# Recognition of a YbjN Domain Surface by a Two-Helix Binder Face

The target was the YbjN domain-containing protein from an uncultured Oscillibacter species, possibly one domain of a longer chain. Every structure and every effect on binding described here is a computational call, resting on how a structure prediction model judged the interface; nothing was measured, and whether any of these designs really binds is unknown.

Target sequence: MNTAVKFFTDYMEKKNVRYTILRDDLVQVSFKGKNMPQIEVRFCFGDDGRDVSAHVFSIAKVPDEKVGNACFACSNLNDKWRWVKFYLDSDNEVTAGLDAVIDPYTTGEECFELLIRMCDIVDEAYPDIMKMLWS

Starting binder, 71 residues: GKNSVEYRQHKRALLSDLKQVIRLGKKMTVEMLKKLLRKYERSVEKNGLSGDPAVREELARLRAVIERKSQ

This is the structural model for those sequences.
């Protein structure tokens, strides 16, 4: 098991937060937001435990005729939020992502903070993303 | 400043946005592409990126997409 995964999951146990290890380097944590019913954050840890990426996939599926609107909405969100980037993936699904450098001694604390920020930002952005789809 | 964390993060986000729009340009109207170009041009000026070679290159690529679709 990746050492950073162990540090992160030990910290999650300490915080009494449920998680799922999907792969040797991949942990998923799920939360219920005020606006978005289920926010699934996936943490992917680098082989040396010095970096991490976190993603929320499948926030919304965007039909072809709305791709321009979605790009505009993602760009507006990226102007507002510095920690998290919104974009369309190869399946035309709105995705939120962040990358961070982490330190072995503080991995749990750092990734927990990233989790909270990701959930808050995605949940707050969700109404704007849905508005783009219904406009 | 140009070496600040904020400057580098904003540049990376803008380049990512521009590349995405260029990739998806076939699915957009000329009118929508022009709206996006104006938005990105304002963001470039606001964040002091007007002189950045990579940003200028991607803006030129977006303008070329718009020109081709306008013909």
């Amino acid at each position: 098991m990746n050492t950073a995964v162990k540090f992160f999951t030990d910290y999650m146990e300490k915080k009494n937060v449920r998680y799922t290890i999907l792969r040797d380097d991949l942990v998923q944590v799920s939360f219920k937001g005020k606006n978005m019913p289920q926010i699934e954050v996936r943490f992917c840890f680098g082989d040396d435990g010095r970096d991490v990426s976190a993603h929320v996939f499948s926030i919304a599926k965007v039909p072809d005729e709305k791709v321009g609107n979605a790009c505009f909405a993602c760009s507006n969100l990226n102007d507002k939020w510095r920690w998290v980037k919104f974009y369309l993936d190869s399946d035309n699904e709105v995705t939120a992502g962040l990358d961070a450098v982490i330190d072995p001694y503080t991995t749990g604390e750092e990734c927990f903070e990233l989790l909270i920020r990701m959930c808050d930002i995605v949940d707050e952005a969700y109404p704007d993303i849905m508005k783009m789809l219904w406009s | 400043g140009k070496n600040s964390v904020e400057y580098r993060q904003h540049k990376r986000a803008l380049l990512s946005d521009l590349k995405q729009v260029i990739r998806l340009g076939k699915k957009m109207t000329v009118e929508m592409l022009k709206k996006l170009l104006r938005k990105y041009e304002r963001s470039v000026e606001k964040n002091g990126l007007s002189g950045d070679p990579a940003v200028r290159e991607e803006l030129a690529r977006l303008r070329a997409v718009i020109e081709r679709k306008s013909q």

In the starting model, the binder laid its first two helices across a target surface built from a helical stretch (Val67 to Asp79), neighbouring strands (Lys85 to Asn92) and nearby loops. From binder helix 1, Glu6 formed a salt bridge with target Arg82, and Asp17 hydrogen-bonded to Ser75 and Asn78. Further along, Gln20 and Arg23 hydrogen-bonded to the backbone of Leu88, Val21 packed on Cys71 and Leu24 on Val67, and Lys27 paired with Asp64. Met28, in the loop between the helices, and Met32, in helix 2, covered Gly68. Also from helix 2, Leu36 sat on Cys71 and Phe72, Lys39 reached Phe72, Ser75, Asn76 and Asp79, and Tyr40 met Ser75.

Each variant below was compared with the baseline, meaning the best design up to that point.

## 1. Leu24→Val and Lys27→Arg

With Leu24→Val and Lys27→Arg in place, the binder was predicted to underperform the baseline by a wide margin, and the baseline stood. Both residues lie near the end of helix 1. Leu24 had packed on target Val67, while Lys27 touched Val67 and formed a salt bridge with Asp64. The model did not settle on a dependable arrangement for the variant, so there are no new contacts to read. Valine is smaller than leucine and may have covered Val67 less well, but the two replacements cannot be separated.

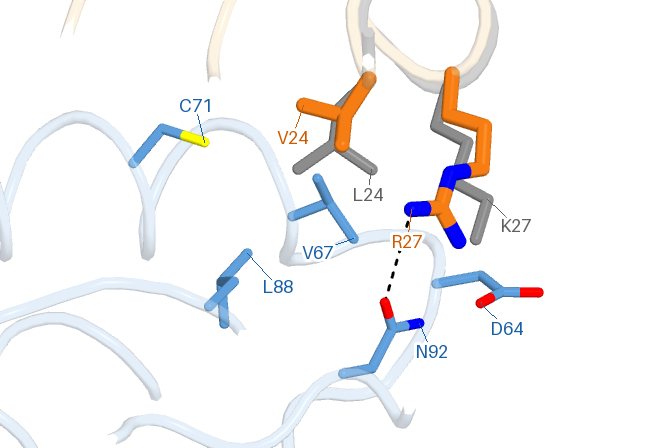
Binder replacements Leu24→Val and Lys27→Arg, with the old side chains in gray, the new ones in orange and target residues Asp64, Val67, Cys71, Leu88 and Asn92 in blue. Dashes in these pictures mark polar contacts in a single prediction; the description keeps to bonds found in a majority of the models.

## 2. Asp17→Gln, Arg23→Val and Tyr40→Ser

The variant carrying Asp17→Gln, Arg23→Val and Tyr40→Ser is likely, by prediction, to bind the target far less avidly than the baseline, which was kept. Asp17 had hydrogen-bonded to target Ser75 and Asn78; Gln17 made only glancing contact with Ser75, Asn78 and Phe86. Val23 lost the hydrogen bond to the Leu88 backbone, and Ser40 no longer met Ser75. The whole pose moved, bringing binder Arg12 into a salt bridge with target Asp99. Valine's side chain cannot hydrogen-bond, which probably explains the loss at position 23, though not how much each replacement cost.

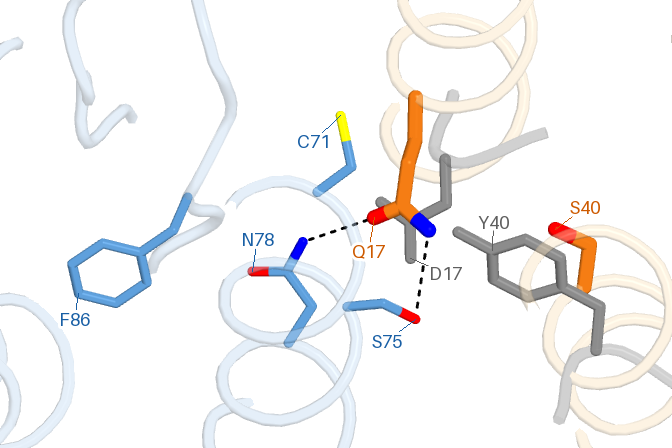
Binder replacements Asp17→Gln and Tyr40→Ser beside target residues Cys71, Ser75, Asn78 and Phe86.

## 3. Lys39→Tyr

In the model, the Lys39→Tyr variant engaged the target far less strongly than the baseline did, and it was not carried forward. Lys39, in helix 2, had packed on target Phe72, Ser75 and Asn76, hydrogen-bonded to Asn76 and formed a salt bridge with Asp79. No trustworthy pose emerged with tyrosine. Being rigid, aromatic and uncharged, tyrosine probably could not reproduce lysine's blend of packing and polar contact.

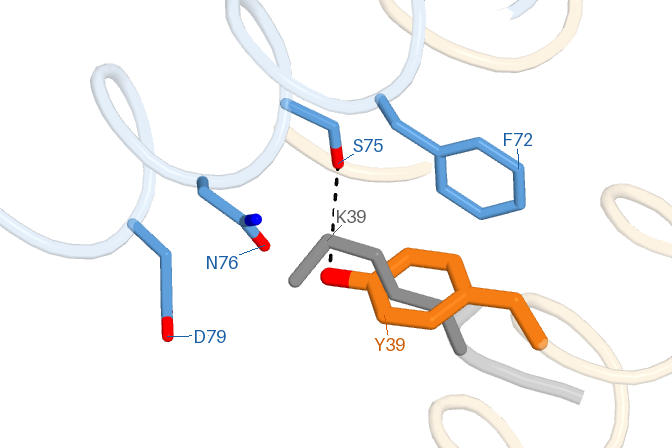
Binder replacement Lys39→Tyr beside target residues Phe72, Ser75, Asn76 and Asp79.

## 4. Ser43→Leu

With Ser43→Leu in place, the binder was predicted to outperform the baseline, and it became the new one. Position 43 lies towards the end of helix 2, where serine had only grazed target Asp79. Leu43 packed against that residue, presumably because its larger side chain reached further. Around it, binder Lys46 gained a salt bridge with Asp79 as Lys39 gave up its own, Gln20 began packing on Leu88, and Met28 left Cys71.

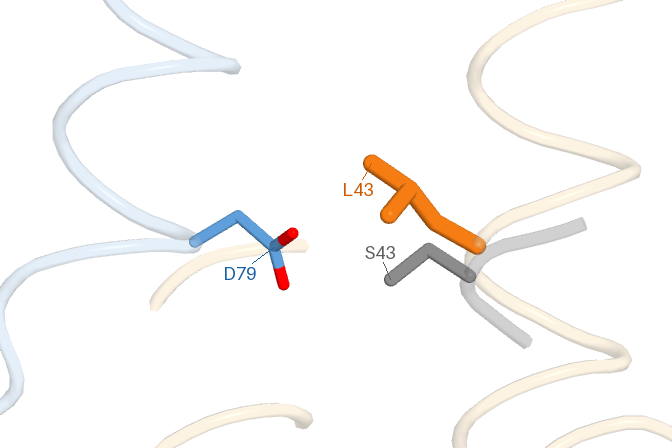
Binder replacement Ser43→Leu beside target residue Asp79.

## 5. Gln9→Glu and Gln20→Asn

The Gln9→Glu and Gln20→Asn variant is likely, by prediction, to bind the target about as well as the baseline, which was retained. In helix 1, Gln9 had hydrogen-bonded to target Arg82, whereas Glu9 only brushed it. Asn20 gave up packing on Cys71 and Leu88 but kept its contact with Tyr87 and its hydrogen bond to the Leu88 backbone. Asparagine carries the same amide group as glutamine on a shorter chain, which may be why that bond survived. Nearby, Ala13 gained packing on Asn78, and Lys27 exchanged Asp64 for Val67 and Asn92.

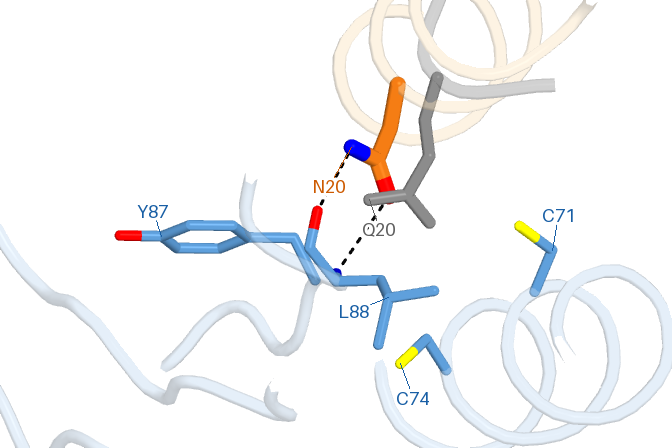
Binder replacement Gln20→Asn beside target residues Cys71, Cys74, Tyr87 and Leu88.

## 6. Gln9→Tyr, Gln20→Tyr and Arg23→Tyr

In the model, the variant with Gln9→Tyr, Gln20→Tyr and Arg23→Tyr engaged the target far less strongly than the baseline did, and the baseline remained. All three positions are in helix 1. Gln9 had bonded to target Arg82, while Gln20 and Arg23 both held the Leu88 backbone. The tyrosines gave no reliable pose. Three bulky rings in place of flexible polar chains may have been hard to accommodate, though which of them mattered most is unknown.

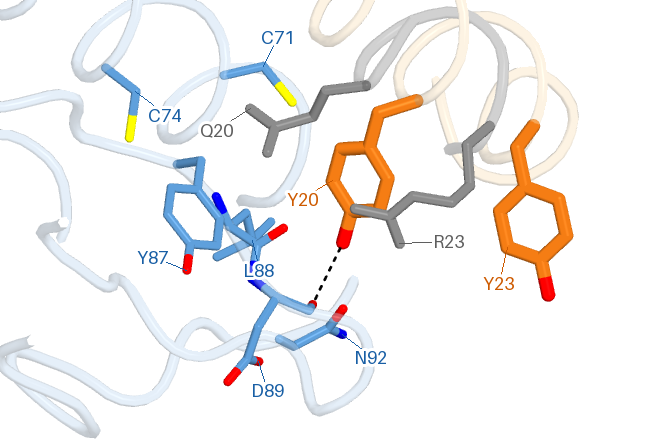
Binder replacements Gln20→Tyr and Arg23→Tyr beside target residues Cys71, Cys74, Tyr87, Leu88, Asp89 and Asn92.

## 7. Val21→Ala, Leu24→Ile and Leu36→Ile

With Val21→Ala, Leu24→Ile and Leu36→Ile in place, the binder was predicted to fall far short of the baseline, which was unchanged. These residues supplied much of the hydrophobic contact: Val21 on target Cys71, Leu24 on Val67, and Leu36, from helix 2, on Cys71 and Phe72. The variant had no confidently placed interface. All three side chains stayed nonpolar, so a change of size or shape is the likelier difficulty, but the replacements cannot be ranked.

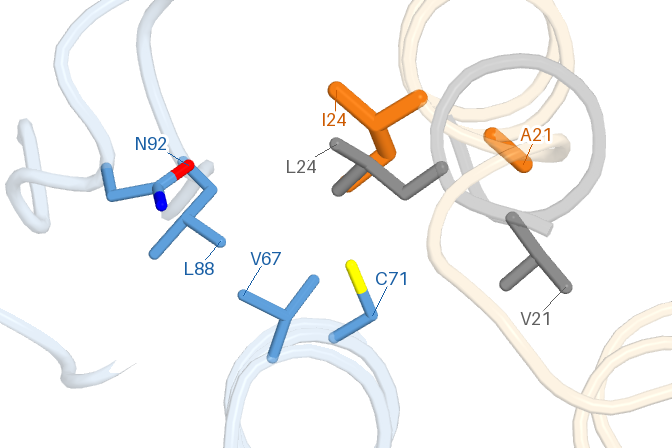
Binder replacements Val21→Ala and Leu24→Ile beside target residues Val67, Cys71, Leu88 and Asn92.

## 8. Leu24→Gln

The Leu24→Gln variant is likely, by prediction, to bind the target less avidly than the baseline, and was set aside. Gln24 still packed on target Val67, but the pose shifted. Binder Gln20 lost Cys71 and Tyr87, and Asp17 lost its bond to Asn78. In return, Val5 and Gln9 packed on Asp99, and Gln9 hydrogen-bonded to the Trp83 backbone. A polar side chain is probably a poorer partner than leucine for hydrophobic Val67.

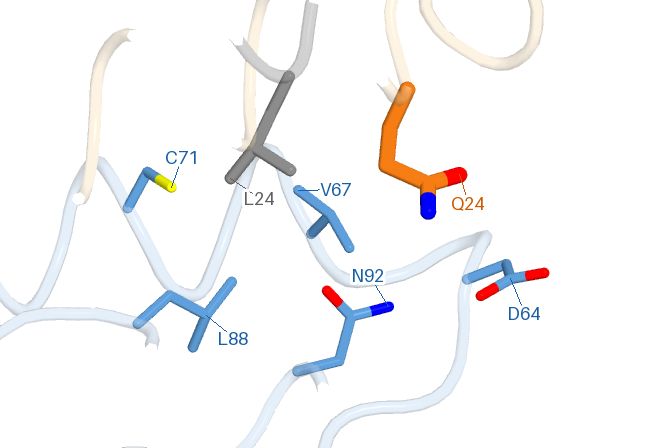
Binder replacement Leu24→Gln beside target residues Asp64, Val67, Cys71, Leu88 and Asn92.

## 9. Gln20→Asn and Asn47→His

In the model, the Gln20→Asn and Asn47→His variant engaged the target more strongly than the baseline did, and it became the new baseline. Asn20 kept the hydrogen bond to the Leu88 backbone while losing its packing on Cys71, Tyr87 and Leu88. At the far end of helix 2, Asn47 had merely skimmed target Asp79; His47 hydrogen-bonded to it, as did binder His10. Ala13 also packed on Asn78, and Lys27 moved from Asp64 to Val67. The added polar contacts with acidic Asp79 may have helped, but the pair was not tested apart.

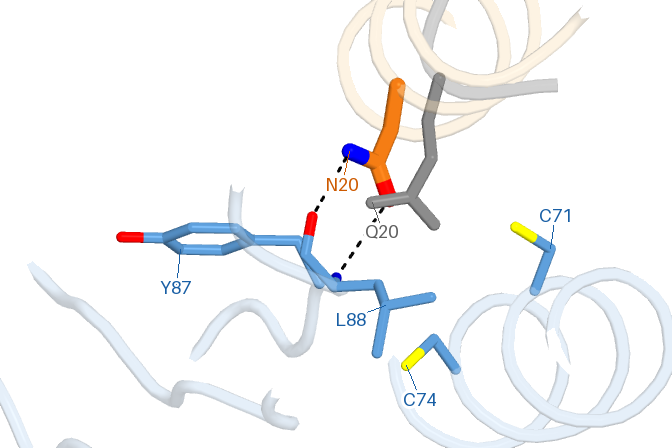
Binder replacement Gln20→Asn beside target residues Cys71, Cys74, Tyr87 and Leu88.

## 10. Gln9→Glu and Leu36→Phe

With Gln9→Glu and Leu36→Phe in place, the binder was predicted to underperform the baseline by a wide margin, and the baseline stood. Gln9 had packed on target Arg82 and bonded to its backbone; Leu36 had covered Cys71 and Phe72. Neither new side chain could be placed with confidence. Phenylalanine is larger than leucine and may not have fitted the same space, although the pairing leaves that unproven.

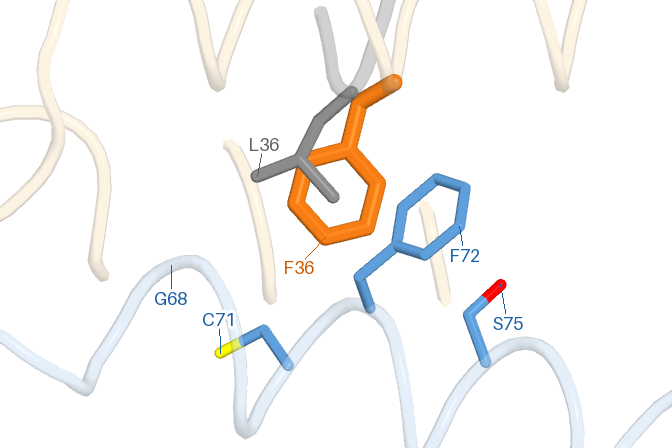
Binder replacement Leu36→Phe beside target residues Gly68, Cys71, Phe72 and Ser75.

## 11. Asn20→Gln, Arg23→Ser and Leu36→Ile

The variant with Asn20→Gln, Arg23→Ser and Leu36→Ile is likely, by prediction, to bind the target far less avidly than the baseline, which was kept. Gln20 retained the bond to the Leu88 backbone and packed on Tyr87 and Leu88. Ser23, however, made no lasting contact, and Ile36 only lightly touched Gly68, Cys71 and Phe72. Ala13 lost Asn78, while Met28 traded Val67 for Cys71. Serine is much shorter than arginine and probably could not reach the Leu88 backbone; the separate costs remain unresolved.

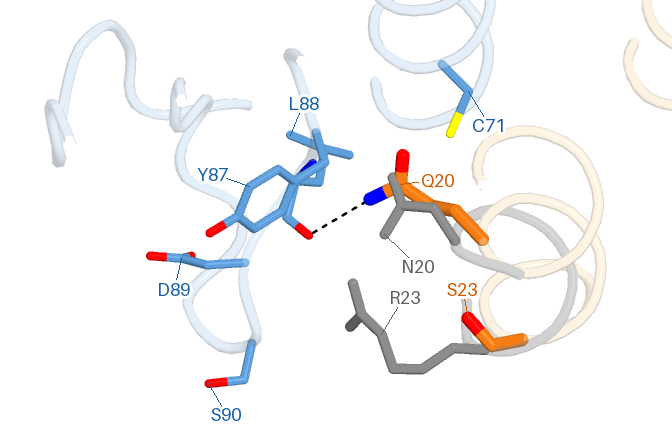
Binder replacements Asn20→Gln and Arg23→Ser beside target residues Cys71, Tyr87, Leu88, Asp89 and Ser90.

## 12. Leu24→Gln

In the model, the Leu24→Gln variant, now built on the newer baseline, engaged the target less strongly than that baseline did, and it was not adopted. Leucine and glutamine both packed on target Val67 and Leu88, so the listed contacts do not account for the difference. The likeliest reason is again polarity, with glutamine less at home than leucine against two hydrophobic residues.

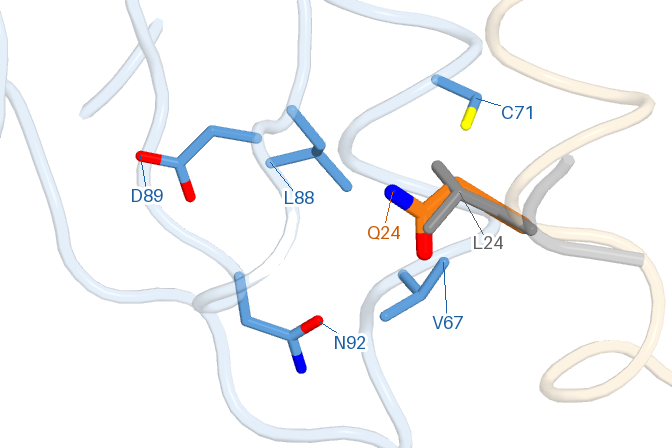
Binder replacement Leu24→Gln beside target residues Val67, Cys71, Leu88, Asp89 and Asn92.

## 13. Gln9→Glu, Ser16→Thr and Lys35→Ala

With Gln9→Glu, Ser16→Thr and Lys35→Ala in place, the binder was predicted to outperform the baseline, and it took over that role. Glu9 still packed on target Arg82, and its hydrogen bond moved from the Arg82 backbone to that of Trp83. Thr16, also in helix 1, lightly touched Asn78, Lys85, Phe86 and Tyr87, where serine had made no steady contact. In helix 2, Ala35 packed on Phe72, which Lys35 had scarcely met. Glutamate's negative charge probably suits the surroundings of Arg82, but the gain belongs to the three replacements together.

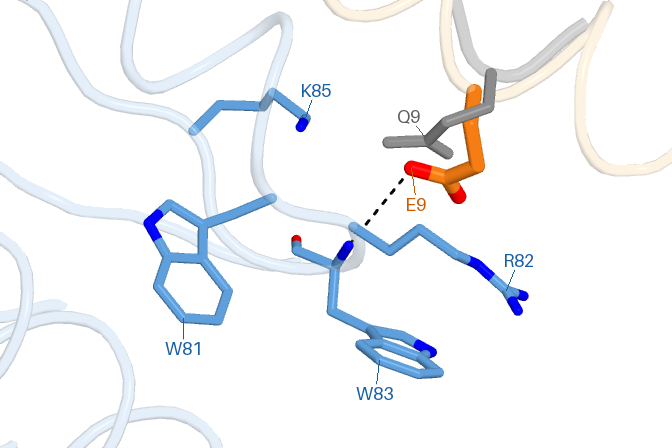
Binder replacement Gln9→Glu beside target residues Trp81, Arg82, Trp83 and Lys85.

## 14. Lys27→Asp and Lys39→Ser

The Lys27→Asp and Lys39→Ser variant is likely, by prediction, to bind the target far less avidly than the baseline, which was retained. Lys27 had packed on target Val67 and hydrogen-bonded to Asn92; Lys39 had packed on Phe72 and Ser75 and bonded to Asn76. Neither replacement held a steady contact, the pose shifted, and Met28 came away from Gly68. Both new side chains are shorter than lysine, which probably left these contacts out of reach.

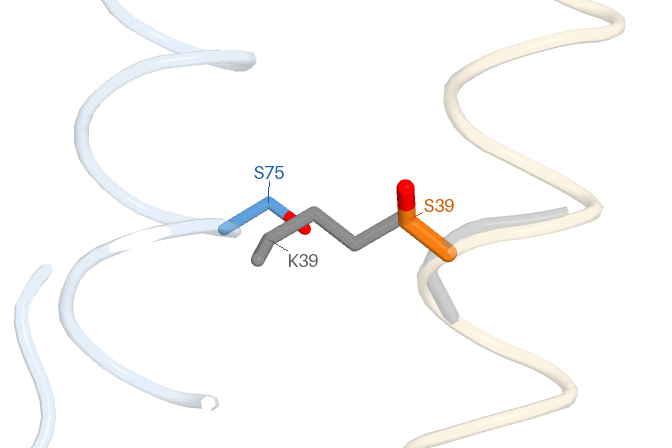
Binder replacement Lys39→Ser beside target residue Ser75, with the old binder laid onto the new pose.

## 15. Glu9→Ile

In the model, the Glu9→Ile variant engaged the target less strongly than the baseline did, so the baseline remained. Ile9 still packed on target Arg82 but lost the hydrogen bond to the Trp83 backbone, which an isoleucine side chain cannot make. Binder Arg12 also lost its bond to that backbone and its packing on Lys85, though this relieved a crowding of like charges. Glu6 gained a salt bridge with Arg82, evidently without making up the difference.

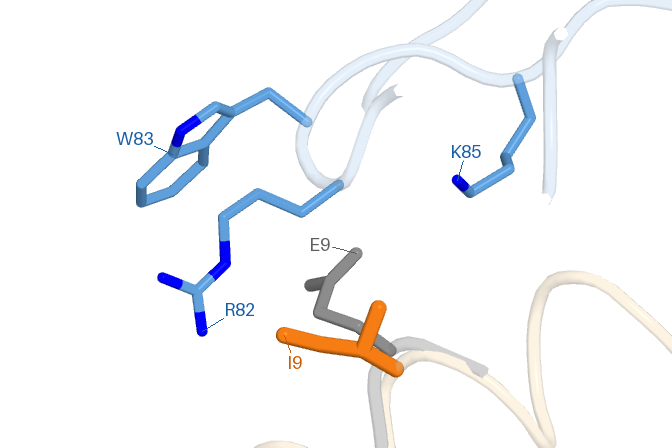
Binder replacement Glu9→Ile beside target residues Arg82, Trp83 and Lys85.

## 16. Lys39→Gly

With Lys39→Gly in place, the binder was predicted to underperform the baseline by a wide margin, and it was not carried forward. Glycine has no side chain with which to replace lysine's packing on target Phe72 and Ser75 or its hydrogen bond to Asn76, and that absence is the probable cause. Binder Lys27 also lost its packing on Val67.

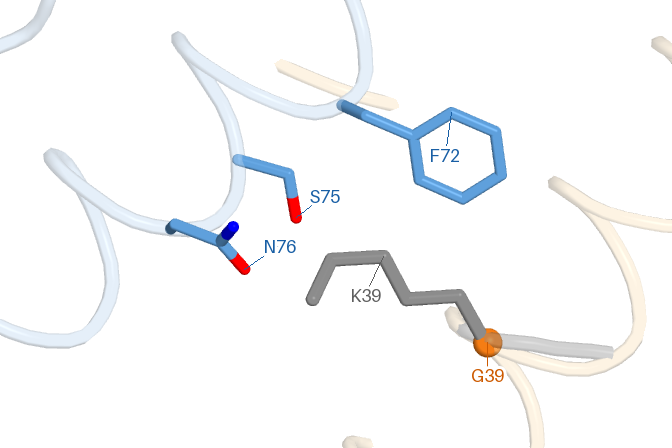
Binder replacement Lys39→Gly beside target residues Phe72, Ser75 and Asn76.

## The final design

The best design overall was the variant from section 13, which combined Gln9→Glu, Ser16→Thr, Gln20→Asn, Lys35→Ala, Ser43→Leu and Asn47→His. It was predicted to bind far better than the starting design, through a confidently modelled interface.

Final binder: GKNSVEYREHKRALLTDLKNVIRLGKKMTVEMLKALLRKYERLVEKHGLSGDPAVREELARLRAVIERKSQ

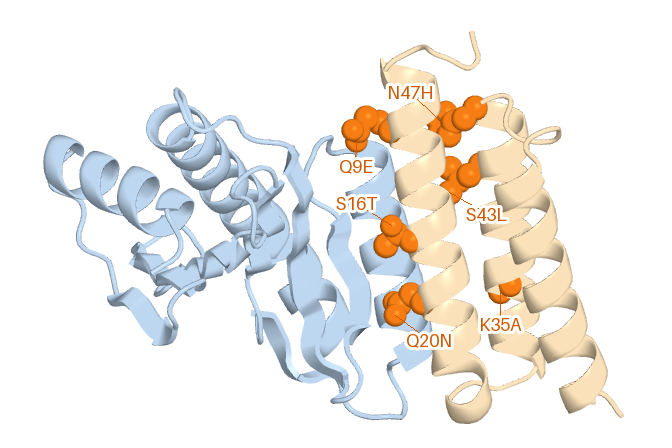
The whole final complex, with the target in pale blue, the binder in pale orange and the side chains that differ from the start shown as orange spheres.

## What this target wants from a binder

The predictions favor a hydrophobic centre flanked by polar and charged contacts. Leucine is the best-supported choice at binder position 24, facing target Val67 and Leu88: glutamine alone was predicted to be worse on two baselines, and valine and isoleucine appeared only in combinations that fared far worse. Leu36, against Cys71 and Phe72, also looks worth keeping, since every combination containing isoleucine or phenylalanine there did badly, though neither was tested alone.

Lys39 is the clearest polar requirement. Tyrosine and glycine each brought a large predicted loss on their own, and serine did so alongside a change at Lys27. A long, flexible, positively charged side chain seems to suit the patch formed by Phe72, Ser75 and Asn76. The salt bridge with Asp79 appears less essential, because it disappeared in a variant that was predicted to improve.

Around Asp79, the predictions favor Leu43, which was tested alone, and are consistent with a benefit from His47, which was not. Near Arg82 and Trp83, Glu9 is preferred to isoleucine; its advantage over glutamine is less certain. At position 20, a short amide is tolerated and keeps its hold on the Leu88 backbone. Arg23 reaches the same backbone, and it was replaced only in combinations that fared far worse, so retaining it is the cautious choice.

What the predictions advise against is polarity at position 24, loss of the lysine at 39, and reshaping several hydrophobic contacts at once.